Student: The target is 3-ketoacyl-(acyl-carrier-protein) reductase: MDELLSDKVAVITGGSSGIGRTIAKTFAEEGADIVVADVREDAREGGPPTHELISEETDSEATYVDCDVTEPDDLEASVEAAERYGGIDIMVNNAGIFRGEDFLDVSEREYDQLMDVNVKGVFFGAQAAAKRMVANGGGSIINLSSVAGLEGTGEYVTYCTSKGAVRLMTYALADKLGPEGVRVNAIHPGVIETAMTTDDVAIVGTEEGEMYEQMIPSRRFGTPTDVANGALYLASDLADYVTGESLVLDGGLTNTG

The starting nanobody, numbered sequentially along its chain, is: QVQLQESGGGLVQAGGSLRLSCAASGSISRLSVMGWYRQAPGKQRELVAAINYHGRTYYANSVKGRFTISRDNAANTVYLQMNSLKPEDTAVYYCNVLHVFPNGSYEQYWGQGTQVTVSS

Tutor: Every structure and outcome here is a model's prediction, not an experimental measurement.

Student: The first variant is P to F at position 102, in CDR3, where the proline touches the target's F98, Y156 and Y159. What happens?

Tutor: Predicted affinity is higher, and this becomes the baseline. Phenylalanine keeps those contacts, reaches the target's V147 and A148, and forms a backbone hydrogen bond with its I192. Proline has no backbone NH to donate, so the gain may owe as much to the main chain as to the ring.

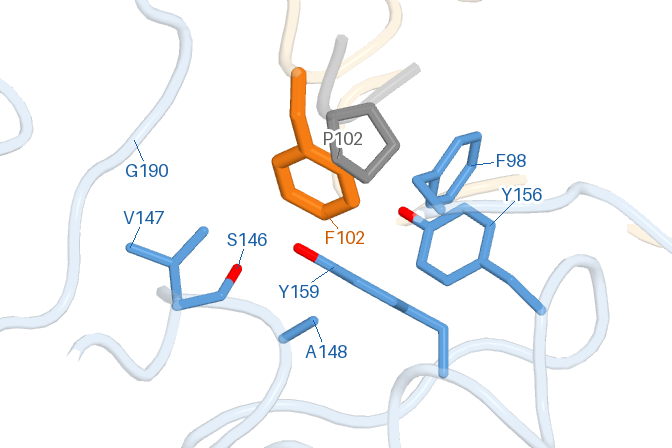
P to F at position 102, with the old side chain gray, the new one orange, and target residues including F98, Y156 and Y159 blue. Only one of the repeated predictions is pictured each time, with dashes for its possible hydrogen bonds; a bond that most other predictions lack is treated as absent in the text.

Student: What about N to S at position 52, L to M at position 98 and Y to I at position 106? On the target, the asparagine touches M215, the leucine E208, and the tyrosine V201, A202, I203 and E208.

Tutor: Together they are expected to hurt. Serine hardly reaches the target's M215, and isoleucine gives up A202 and E208, although methionine adds I203. Thinner packing may be responsible, but no single mutation can be blamed.

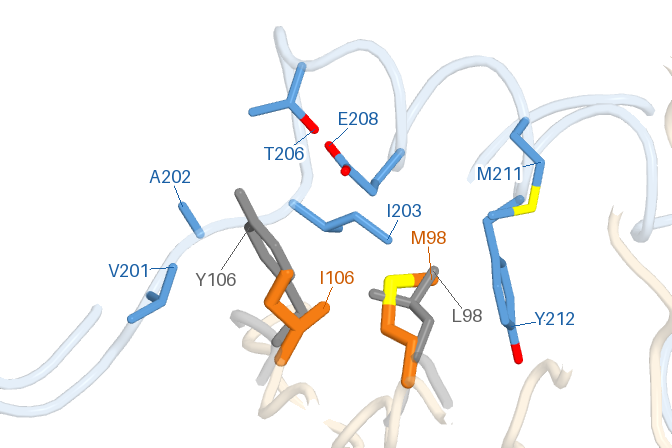
Y to I at position 106 and L to M at position 98, near target V201, I203 and E208.

Student: And N to Y at position 52 alone, in CDR2 against the target's M215?

Tutor: Predicted affinity is lower, so asparagine stays. Tyrosine touches the target's M215 and L253, but binder Y58 loses target M211, and binder H99 loses its hydrogen bond to target E155. The bulky ring may unsettle the surrounding fit.

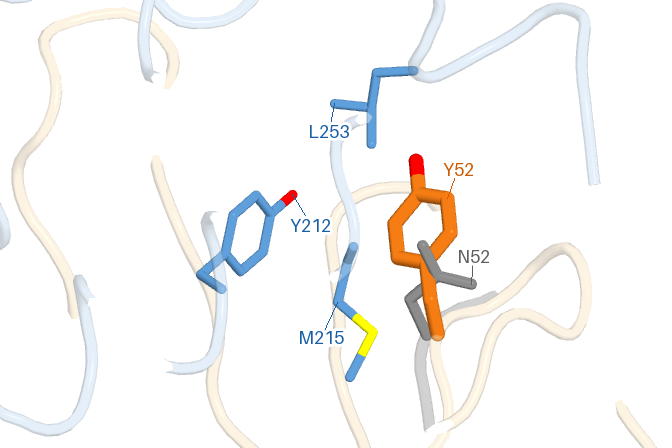
N to Y at position 52, with target Y212, M215 and L253.

Student: Next is S to A at position 27 with I to L at position 51. The serine rests on the target's E155, and the isoleucine only grazes its M215.

Tutor: Predicted affinity is about the same, and the baseline stands. Both replacements make the same contacts as before, suggesting that little depends on the serine's hydroxyl or the isoleucine's branching.

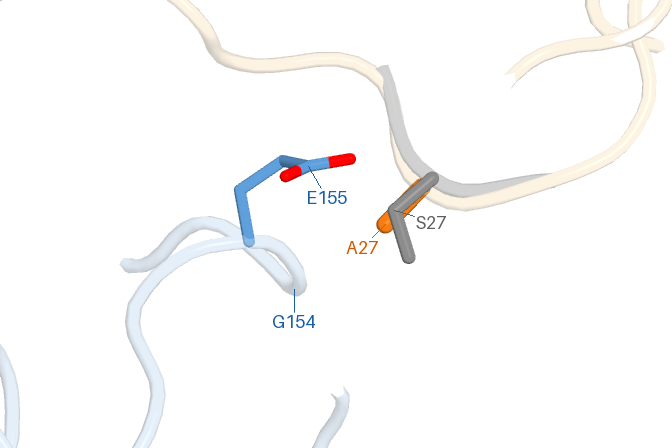
S to A at position 27, beside target G154 and E155.

Student: How about R to F at position 30 with N to D at position 103? The CDR1 arginine touches target E151 and hydrogen bonds to the G152 backbone. The asparagine bonds to target D200 and, backbone to backbone, T194.

Tutor: The pair is expected to enhance affinity, and both are carried forward. Phenylalanine lies against the target's V147, A148, E151, G152, T153 and T254, while aspartate loses the asparagine's bonds. A ring filling this partly nonpolar patch is the likelier explanation, though neither mutation is isolated.

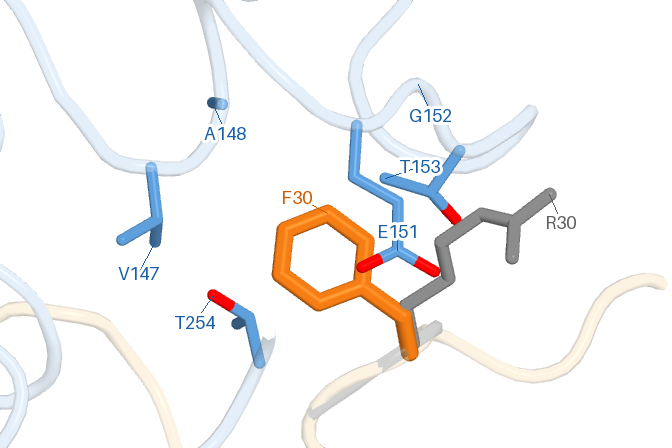
R to F at position 30, among target V147, A148, E151, G152, T153 and T254.

Student: Now take S to D at position 32, H to Y at position 54 and G to A at position 104. The serine has no stable contact, the histidine bonds to target E151 and touches T254, and the glycine pairs backbones with target I203.

Tutor: This set is expected to help, and it joins the baseline. Both hydrogen bonds persist, tyrosine adds packing against the target's E151, and alanine reaches its E193. Aspartate finds no steady partner. Binder R56 also bonds to the backbone of target M215. Extra packing around preserved bonds plausibly helps, but the credit belongs to the set.

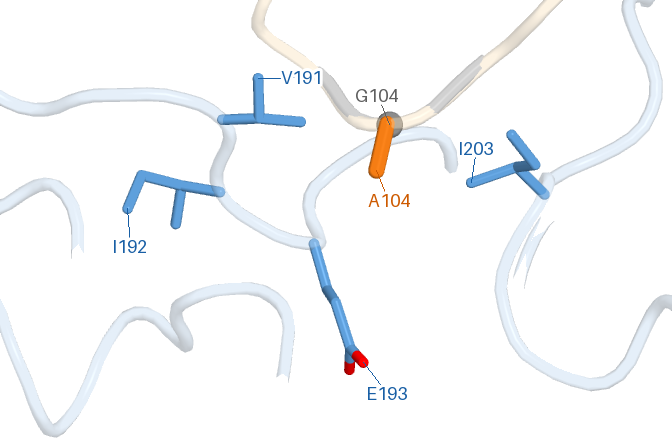
G to A at position 104, with target V191, I192, E193 and I203.

Student: What does Y to F at position 106 do? The tyrosine lies along the target's V201, A202, I203, T206 and E208, with a backbone bond to V201.

Tutor: Expected affinity is essentially unchanged, so tyrosine remains. Phenylalanine preserves all those contacts, which suggests that the hydroxyl is dispensable.

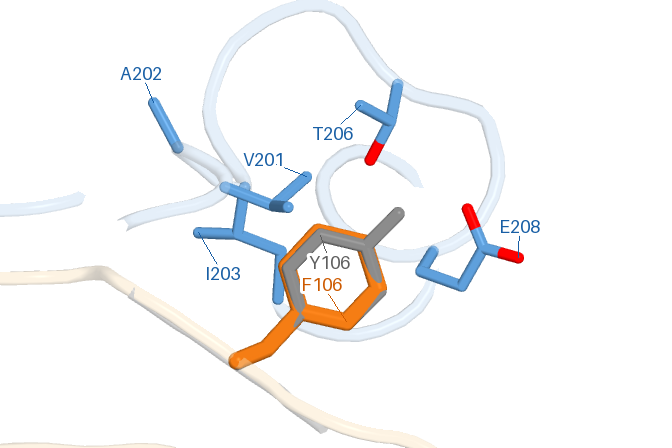
Y to F at position 106, alongside target V201, A202, I203, T206 and E208.

Student: And F to L at position 102 with E to Y at position 107? The ring touches target F98, V147, A148, Y156 and Y159, and the glutamate sits near the like charge of target D200.

Tutor: The prediction is about level, and neither is kept. Leucine retains only the packing against target Y159 and the backbone bond to I192, while tyrosine makes no lasting contact. Perhaps that bond matters more than the ring, or removing the charge repulsion offsets the lost packing.

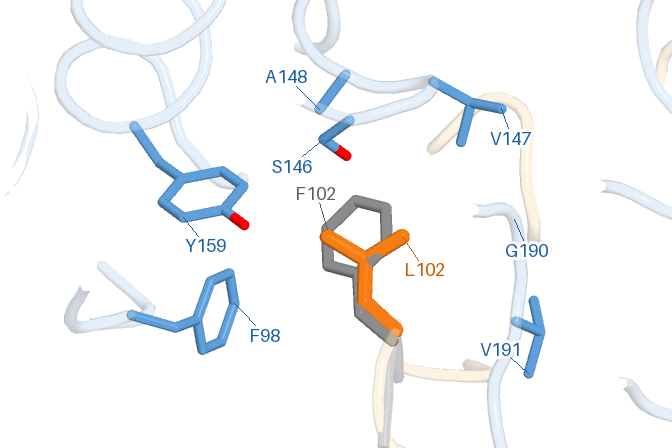
F to L at position 102, near target F98, V147, A148 and Y159.

Student: What about D to L at position 103 with Y to N at position 106? In the current baseline, the aspartate touches target T194 and A195 and bonds to their backbones, while the tyrosine covers the target stretch around I203.

Tutor: This variant is expected to reduce affinity. Leucine loses those bonds and only skims the target. Asparagine bonds to the backbone of target V201 but packs only against I203. Either loss could loosen CDR3.

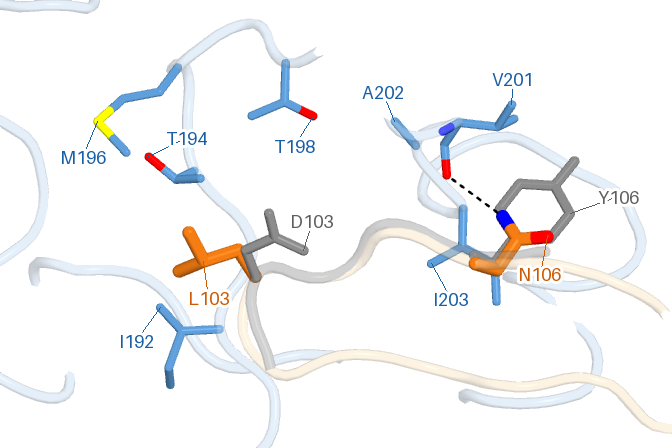
Y to N at position 106 and D to L at position 103, near target T194, V201 and I203.

Student: Suppose that aspartate on target T194 and A195 changes alone, D to K at position 103?

Tutor: Predicted affinity hardly moves, and aspartate stays. Lysine keeps the backbone bond to target T194, loses A195, touches M196 and forms a salt bridge with D200. The new charge pair may merely compensate for lost contacts and the cost of shedding water.

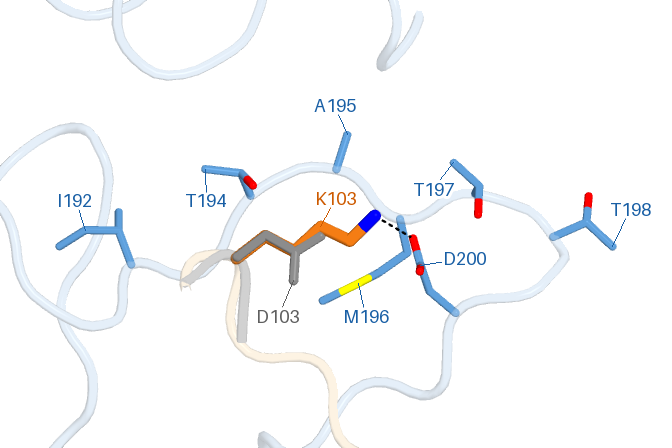
D to K at position 103, with target T194, A195, M196 and D200.

Student: Next come L to V at position 31, A to V at position 50 and Y to W at position 58. On the target, the leucine touches V191 and bonds through its backbone to Y212, the alanine meets M211, and the tyrosine meets M211 and Q214.

Tutor: Predicted affinity is lower. Position 31 keeps its contacts and binder V50 adds target M215, but tryptophan loses M211. Binder V33 and R56 also lose packing and a hydrogen bond, respectively, with target M215. Larger side chains may crowd this helix, though the mutations cannot be separated.

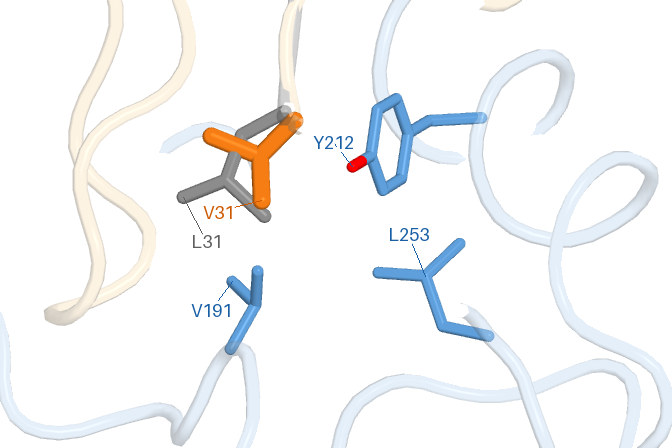
L to V at position 31, with target V191, Y212 and L253.

Student: What of F to G at position 101, D to N at position 103 and Y to F at position 106? The old residues touch, in turn, the target's F98 and Y156, its T194 and A195, and its stretch around I203.

Tutor: No clear change in affinity is expected, so the baseline holds. Glycine gives up the ring's contacts, asparagine trades the backbone bonds for one to target D200, and position 106 keeps its partners. Binder S105 gains target M196 and D200. Either binder F101 contributes little, or these gains mask its loss.

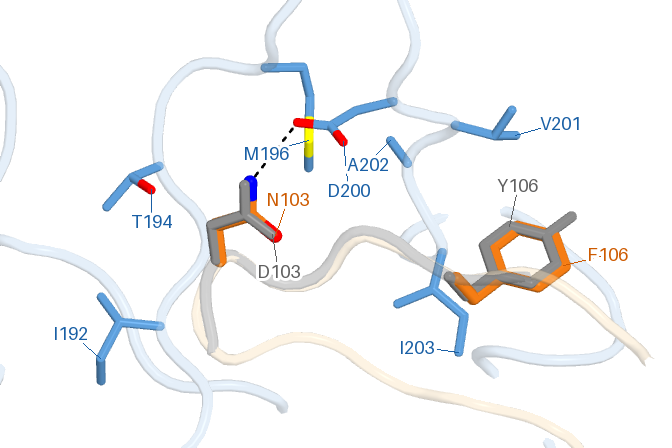
Y to F at position 106 and D to N at position 103, near target T194, D200, V201 and I203.

Student: How does L to W at position 31 fare, where the leucine sits against target V191?

Tutor: It is expected to hurt. Tryptophan keeps the backbone bond to target Y212 but leaves V191 for T153 and Y156, and neighboring binder F30 loses target A148 and G152. The indole seems too large for the leucine's space.

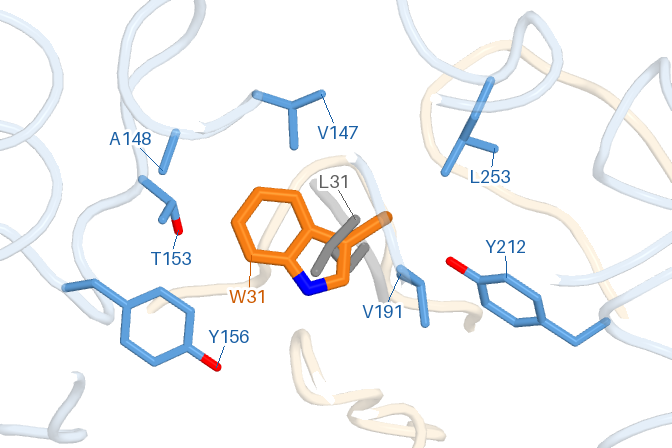
L to W at position 31, among target T153, Y156, V191 and Y212.

Student: And Y to R at position 53, where the CDR2 tyrosine just brushes target E151?

Tutor: Predicted affinity is similar, and tyrosine is retained. Arginine forms a salt bridge with that glutamate, so the contacts alone do not explain the lack of gain.

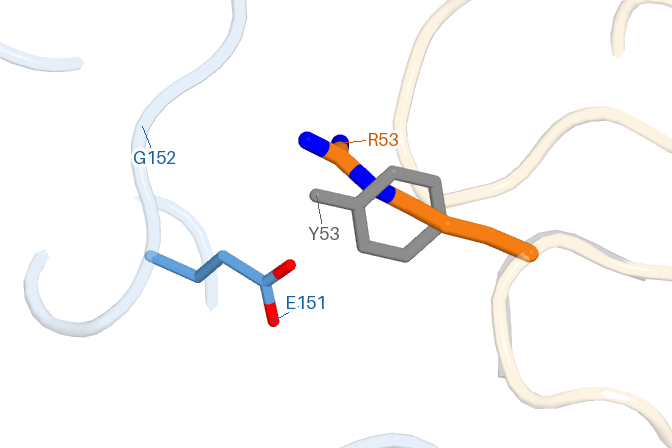
Y to R at position 53, beside target E151 and G152.

Student: What about D to N at position 103 with Y to Q at position 106? Again the aspartate holds target T194 and A195, and the tyrosine spans V201, A202, I203, T206 and E208.

Tutor: The pair is expected to make little difference and is not adopted. Asparagine bonds to target D200. Glutamine keeps the backbone bond to target V201, lies against V201 and I203, and bonds to the A202 backbone. A long polar side chain can apparently stand in for the ring here.

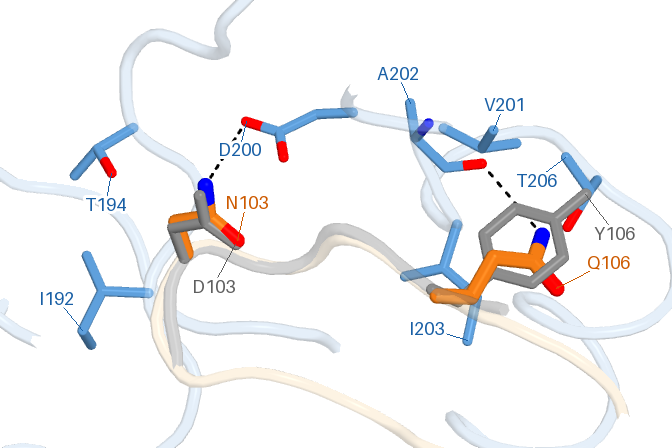
Y to Q at position 106 and D to N at position 103, with target D200, V201, A202 and I203.

Student: Which design comes out best overall?

Tutor: The baseline carrying F30, D32, Y54, F102, D103 and A104. Its predicted affinity is far higher than the starting nanobody's, and its interface is modelled with confidence. Its sequence is: QVQLQESGGGLVQAGGSLRLSCAASGSISFLDVMGWYRQAPGKQRELVAAINYYGRTYYANSVKGRFTISRDNAANTVYLQMNSLKPEDTAVYYCNVLHVFFDASYEQYWGQGTQVTVSS

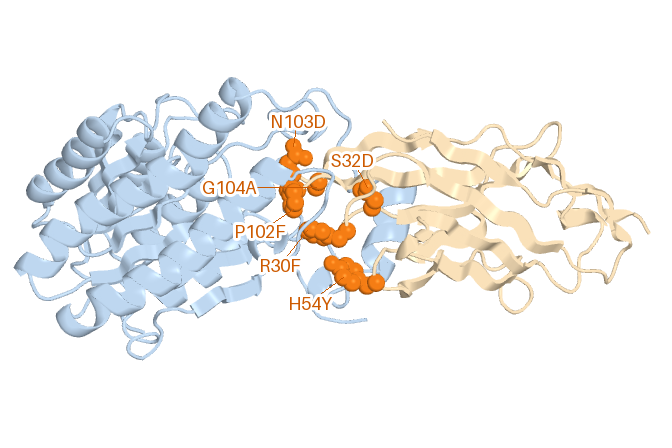
The final complex, with the target pale blue, the binder pale orange, and side chains that differ from the start as orange spheres.

Student: So what does this target want from a binder?

Tutor: The predictions favor nonpolar side chains at binder positions 30 and 102, where phenylalanines meet the target around V147 and A148, though leucine at 102 is tolerated in one combination. They also favor a CDR3 backbone that pairs with the target's I192, V201 and I203, which argues against proline at 102.

On the binder, Y54 against target E151 and A104 against target E193 are favored as part of a set. Position 106 suits an aromatic ring, or glutamine alongside binder N103, and position 103 accepts aspartate, asparagine or lysine.

The predictions favor keeping binder L31, A50, N52 and Y58 beside the target's V191 and its helix bearing M211 and M215. They disfavor tryptophan at 31 and tyrosine at 52. Leucine at 103 and isoleucine or asparagine at 106 are also suspect, though seen only in combinations. Added salt bridges bring no predicted gain, so close packing and backbone hydrogen bonds look like the better route.